The target is a secreted effector protein from Sodalis.

Target sequence: MPTLTLIEDGLRDSPVQAEQWQRQLRAIQRRLRQAMISPVRPAQYQQFTVLLEAALQAEDILNGIYFRYHNAPLGCRDMTTLNIKS

Starting binder: SRERERERERERRILERNLRRLREARRRLEAAGDDGEGARASRSFLDENIDILERALRLVRSGESRAEALRLMFMRLANVFSFRPEALRRQ

Modelled complex:
């Protein structure tokens, strides 16, 4: 589990780490959606819905904090990983 | 400045939407009456997140301490990373 200090320092200082956390949040969202496709008890389905909403909102918070520190959207680094030839 | 006011309004809107939805989820768990371990864990998760958002929203609305509101937003993020229901365990 990342500490509060690690999250704060990573979002301020490391675009790579911020992107990793965004990927982790998206993975949580995908796994919850997959779990909700299977037959589950109504109470468990409700629990998954709550967690999915929380993970989506956490991604929104992550992006907001990142923009505050960098004045740029998270993911601008992806241009360097697109394997584009000059 | 106008940029700071737009940031504050965006933060307030996100926190208000999140808080409303979490409170609705909390009411649904209470109405269902489920005392199982999963329901109790979800209730505790929701109660902690609601408390964090209530405190952050008060600070954003007052404008008194943007640094503390930001810190609470970090705590909200960390809370999601710490919660792992069994369905999310790595296979």
């Amino acid at each position: 589990m990342p500490t509060l200090t690690l999250i704060e320092d990573g979002l301020r200082d490391s675009p790579v780490q911020a992107e990793q956390w965004q990927r982790q949040l998206r993975a949580i969202q995908r796994r919850l959606r997959q779990a909700m496709i299977s037959p589950v008890r109504p109470a468990q389905y409700q629990q998954f819905t709550v967690l999915l909403e929380a993970a989506l909102q956490a991604e929104d918070i992550l992006n907001g904090i990142y923009f505050r520190y960098h004045n740029a959207p998270l993911g601008c680094r992806d241009m360097t990983t697109l394997n584009i030839k000059s | 400045s106008r940029e700071r006011e737009r940031e504050r309004e965006r933060e307030r809107r996100i926190l208000e939407r999140n808080l409303r939805r979490l409170r609705e989820a909390r009411r649904r768990l209470e109405a269902a009456g489920d005392d199982g371990e999963g329901a109790r864990a979800s209730r505790s998760f929701l109660d902690e997140n609601i408390d964090i958002l209530e405190r952050a929203l008060r600070l954003v609305r007052s404008g008194e301490s943007r640094a503390e509101a930001l810190r609470l937003m970090f705590m909200r993020l960390a809370n999601v990373f710490s919660f792992r229901p069994e369905a999310l365990r790595r296979q």

All structures and binding changes here are computed predictions, not laboratory measurements.

## Mutant 1

Problem: Is E11->D/R76->F in the binder likely to hurt the interaction?

Solution: No, it should help greatly. R76 touches target I61 and hydrogen-bonds to the backbone of target A54, whereas F76 lies against target Q57, A58 and I61. D11 keeps the salt bridge to target R68. The largely nonpolar patch may prefer an uncharged residue at 76, but neither mutation is tested alone. This mutant becomes the parent for what follows.

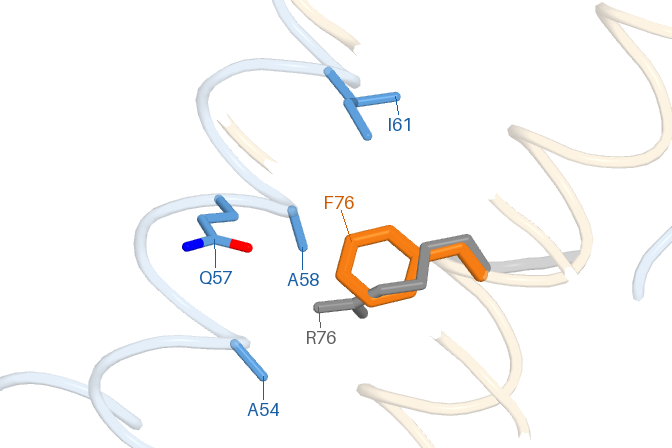
R76->F, with the old side chain gray, the new one orange, and target A54, Q57, A58 and I61 blue. In every panel, a dashed line is a polar contact in that particular model; some don't hold up in repeat predictions, and the text doesn't count them.

## Mutant 2

Problem: Which way does affinity move with E7->T?

Solution: It is predicted to stay put. Both side chains only graze target R68, so there is probably little to lose. The parent is unchanged.

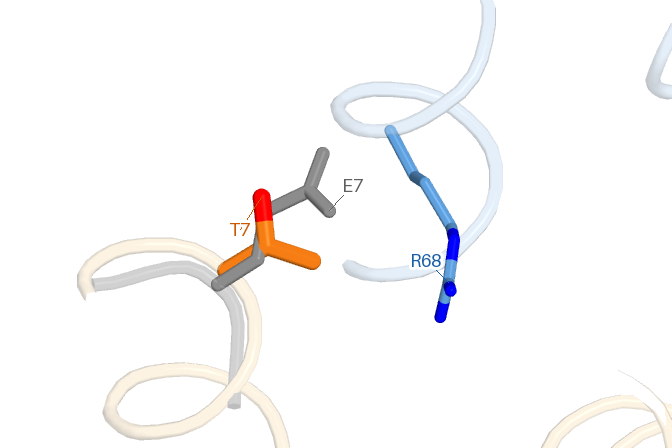
E7->T beside target R68.

## Mutant 3

Problem: Where does L77->W/S82->L stand relative to the parent?

Solution: Far behind in predicted binding. L77 nestles among target I7, A58, I61 and L62. Tryptophan loses I61 and reaches target W21 and L25, while L82 gives up serine's contact with target M1. The large ring may fit the leucine site poorly, though either mutation could be responsible. Both are dropped.

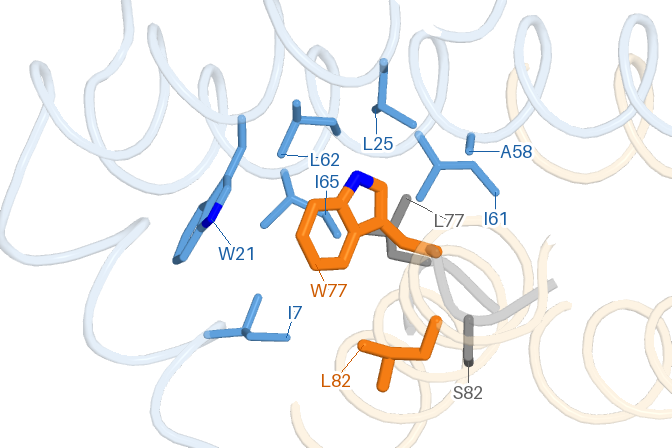
L77->W/S82->L with target I7, W21, L25, A58, I61 and L62.

## Mutant 4

Problem: Is A41->E likely to weaken binding?

Solution: No, predicted binding stays about the same. A41, in the second helix, has no consistent target contact, and glutamate only brushes target Q47. The parent stays.

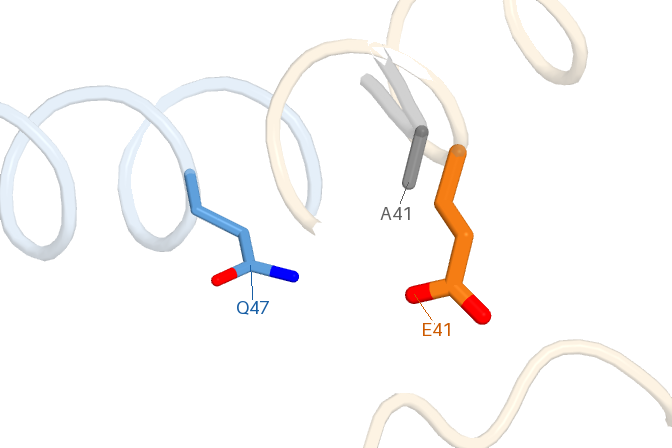
A41->E near target Q47.

## Mutant 5

Problem: In which direction does N18->D/L77->Y move affinity?

Solution: Sharply downward, by prediction. In the parent, N18 touches target Q57 and I61, and L77 occupies a nonpolar site. The mutant cannot be placed reliably on the target, so its contacts are unknown. Tyrosine may be too bulky or polar, and aspartate may be repelled by target D60, but these remain guesses. Neither is kept.

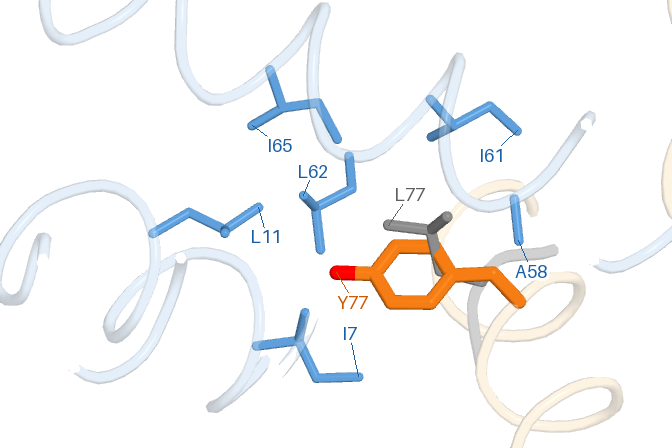
L77->Y with target I7, L11, A58, I61, L62 and I65.

## Mutant 6

Problem: How does F74->L compare with the parent?

Solution: It is ahead in predicted binding. F74, in the third helix, touches target L4, I7, E8, L11 and I65, and leucine retains I7, E8 and I65. The contacts alone do not explain the gain, though a smaller side chain may sit more comfortably here. L74 is carried forward.

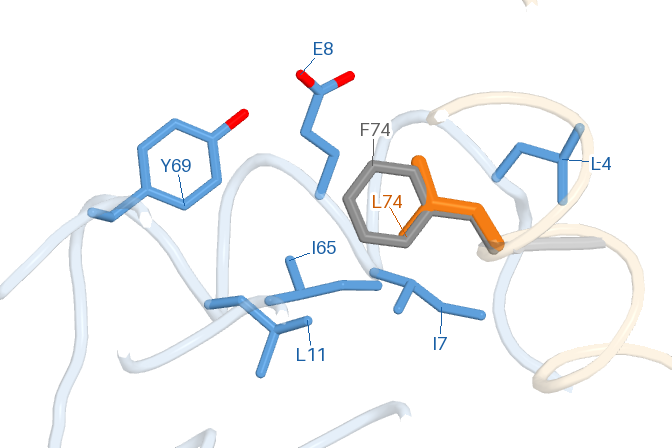
F74->L among target L4, I7, E8, L11, I65 and Y69.

## Mutant 7

Problem: Would R84->L be expected to harm the interaction?

Solution: No, it should improve it. R84 has no steady partner, whereas leucine packs against target I28, L51 and A55. It probably helps by extending the third helix's hydrophobic face over nonpolar surface that suits arginine poorly. This mutant is the new parent.

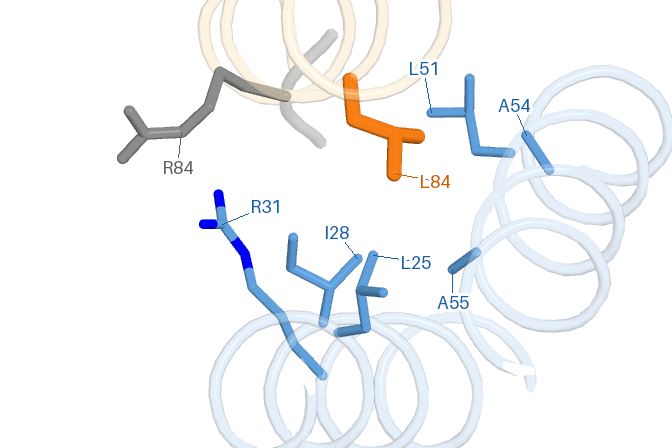
R84->L with target L25, I28, R31, L51, A54 and A55.

## Mutant 8

Problem: Which way does L88->P shift affinity?

Solution: Hardly at all, in the prediction. L88 touches target I28, R31 and L32, while proline meets target W21 and Q24 in a shifted pose. Proline tends to disrupt helices, but so near the chain's end, rearranged contacts may compensate. The parent keeps L88.

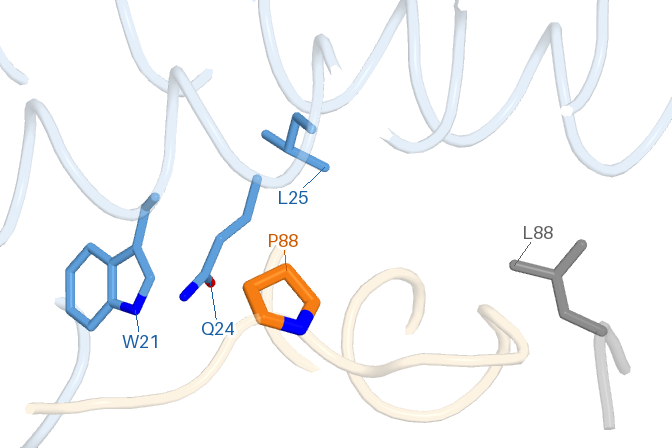
L88->P near target W21, Q24 and L25, with the old binder laid onto the new pose.

## Mutant 9

Problem: Where does L22->A rank against the parent?

Solution: About level in predicted binding. L22, in the first helix, rests on target Q57, which alanine scarcely reaches. Packing against target A43, Q46 and E53 also thins elsewhere, suggesting that these contacts contribute little. The mutation is not kept.

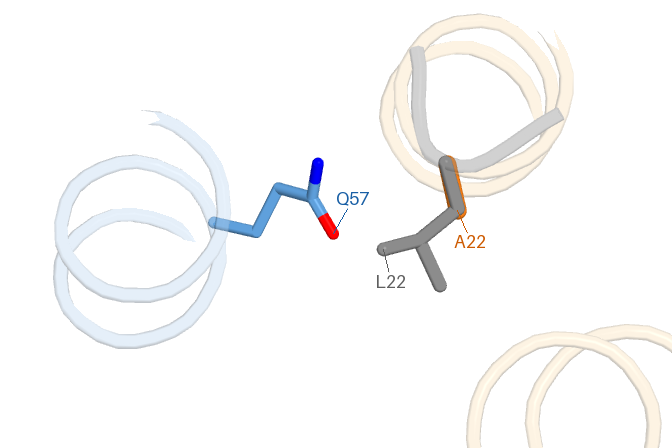
L22->A beside target Q57.

## Mutant 10

Problem: Is N18->S likely to hurt binding?

Solution: No, binding is expected to hold. N18 touches target Q57 and hydrogen-bonds to target D60, while serine hydrogen-bonds to Q57 instead. One small polar residue seems able to replace another here. The parent retains N18.

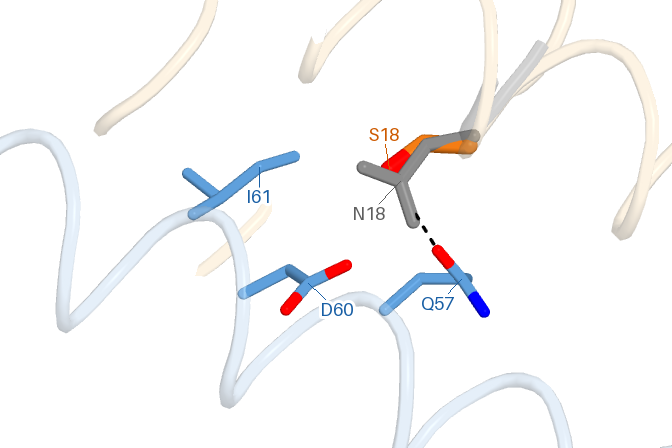
N18->S with target Q57, D60 and I61.

## Mutant 11

Problem: In which direction does affinity go with F76->N/Q91->F?

Solution: Predicted affinity barely moves. N76 trades packing on target Q57 and I61 for a hydrogen bond to Q57. At the binder's tip, F91 loses a hydrogen bond to target Q44 but lies against both it and target F48. Position 76 may not need a ring, although the two mutations could offset each other. Neither is adopted.

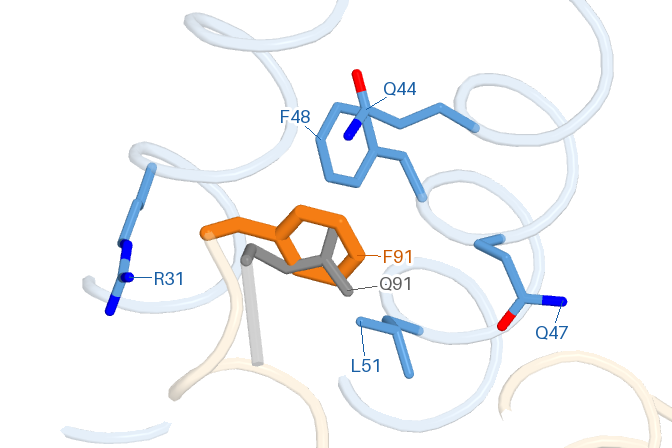
Q91->F with target R31, Q44, Q47, F48 and L51.

## Mutant 12

Problem: Where does S42->L stand relative to the parent?

Solution: Roughly even in modelled binding. Serine skims target V50, while leucine packs against target Q47 and V50. Elsewhere, binder V80 and F83 lose contact with target A54 and L51, respectively, which may cancel any benefit. The parent stays.

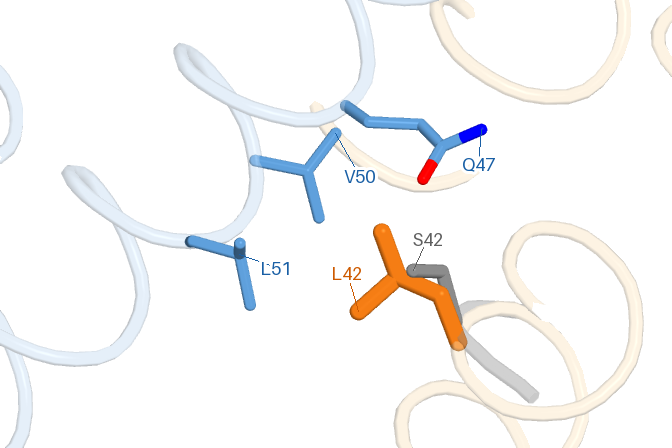
S42->L near target Q47, V50 and L51.

## Mutant 13

Problem: Is R17->K likely to damage the interaction?

Solution: No, it is predicted to stay much the same. Lysine preserves the positive charge and the salt bridge to target D60. The parent keeps R17.

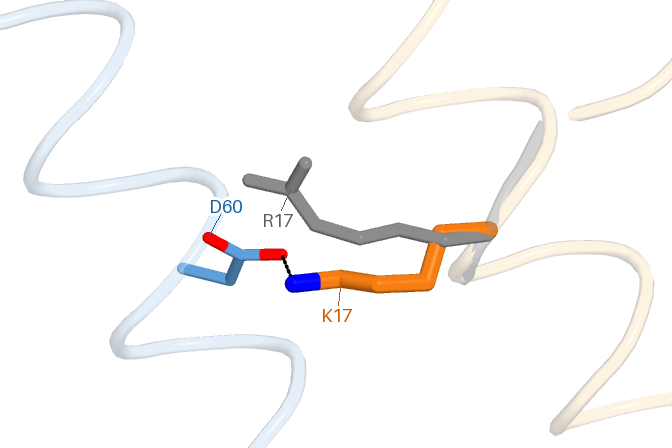
R17->K beside target D60.

## Mutant 14

Problem: Which way does E7->L/L77->F move affinity?

Solution: Downward, by prediction. Binder E7 forms a salt bridge with target R68 in this parent, and leucine exchanges it for packing on target F67. F77 loses target I61 and reaches target W21, much as tryptophan does. That recurrence suggests a ring fits poorly at 77, though the lost salt bridge may also matter. Both mutations are discarded.

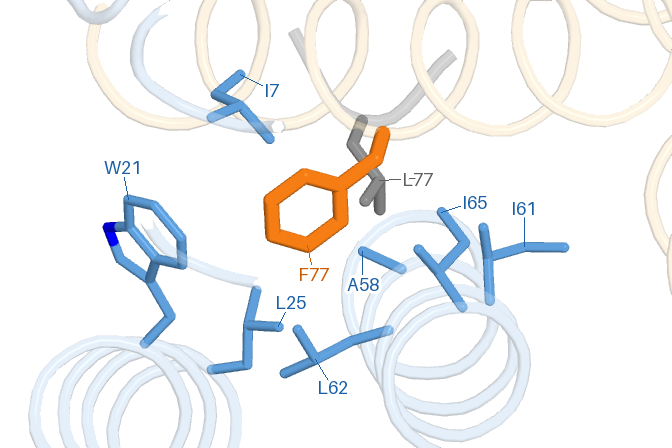
L77->F with target I7, W21, L25, A58, I61 and L62.

## Mutant 15

Problem: How does R17->A/L74->A compare with the parent?

Solution: It is about level in predicted binding. A17 loses the salt bridge to target D60, and A74 only grazes leucine's partners, target L4, I7, E8 and I65. A new salt bridge from binder R71 to target E8 may compensate, or neither trimmed side chain may be essential. The parent is unchanged.

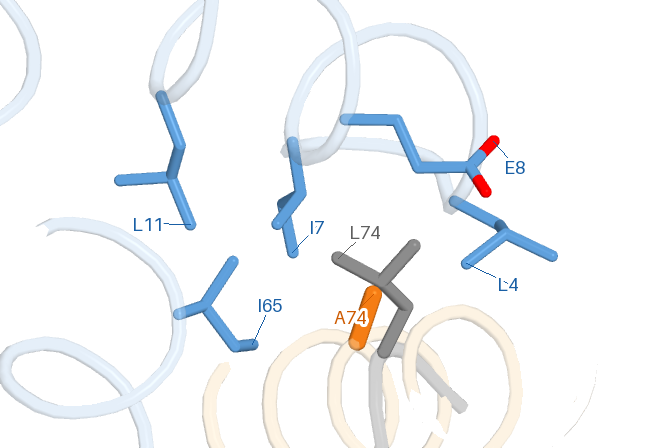
L74->A among target L4, I7, E8, L11 and I65.

## Mutant 16

Problem: Would I14->V be likely to weaken binding?

Solution: No, little change is expected. Valine is one carbon smaller but still rests on target I61, apparently doing the same job. I14 stays.

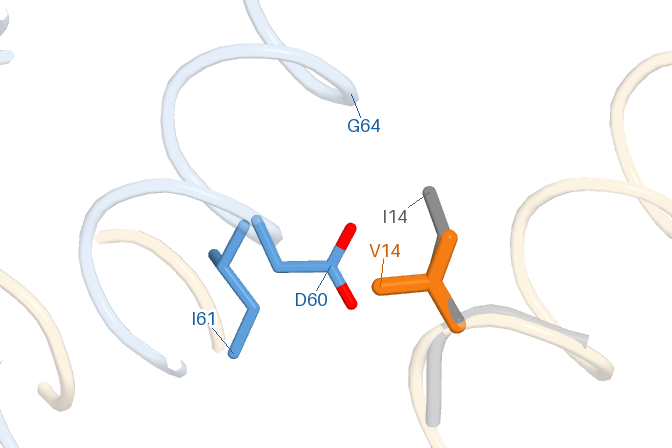
I14->V with target D60, I61 and G64.

## Mutant 17

Problem: In which direction does Q91->P take affinity?

Solution: Essentially nowhere, in the prediction. Q91 hydrogen-bonds to target Q44 and touches target F48, while proline makes a backbone hydrogen bond with target R31. The binder's end seems to tolerate several arrangements. The mutation is not kept.

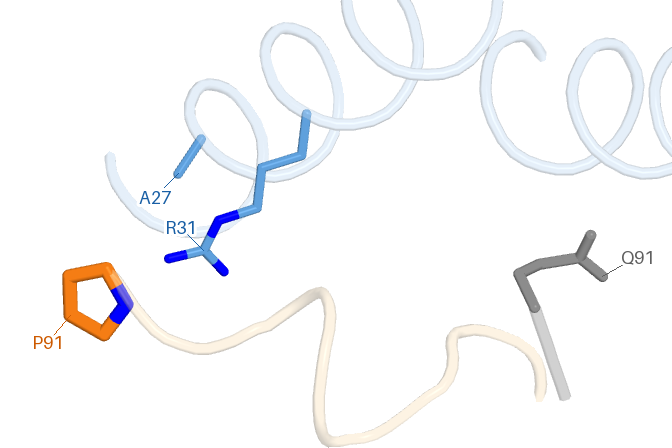
Q91->P near target A27 and R31, with the old binder laid onto the new pose.

## The best design and what the target favors

The best design is mutant 7, which carries E11->D/F74->L/R76->F/R84->L. Its interface is modelled with confidence, and its predicted binding is far better than the start's.

Final binder: SRERERERERDRRILERNLRRLREARRRLEAAGDDGEGARASRSFLDENIDILERALRLVRSGESRAEALRLMLMFLANVFSFLPEALRRQ

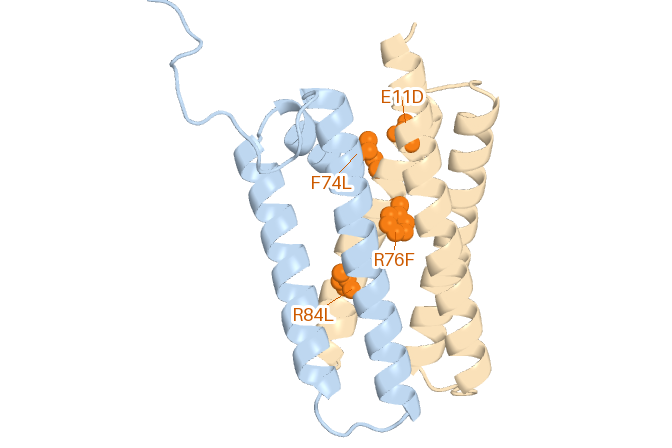
The final complex, with the target pale blue, the binder pale orange and side chains that differ from the start as orange spheres.

The predictions favor a hydrophobic face on the binder's third helix, with side chains sized to fit. They favor leucine at 84, against target I28, L51 and A55, and leucine at 77, among target I7, A58, I61 and L62. At 74, leucine beats phenylalanine, and alanine is tolerated in a double mutant. At 76, an uncharged residue facing target Q57 appears suitable, although the large gain with phenylalanine is shared with E11->D.

The first helix supplies polar partners for target Q57, D60 and R68 and accepts several substitutions, as does the binder's tail. Larger side chains at 41 and 42 bring no predicted gain. The main things to avoid are arginine at 84 and an aromatic ring at 77: all three rings tried there come with weaker predicted binding, though always alongside a second mutation.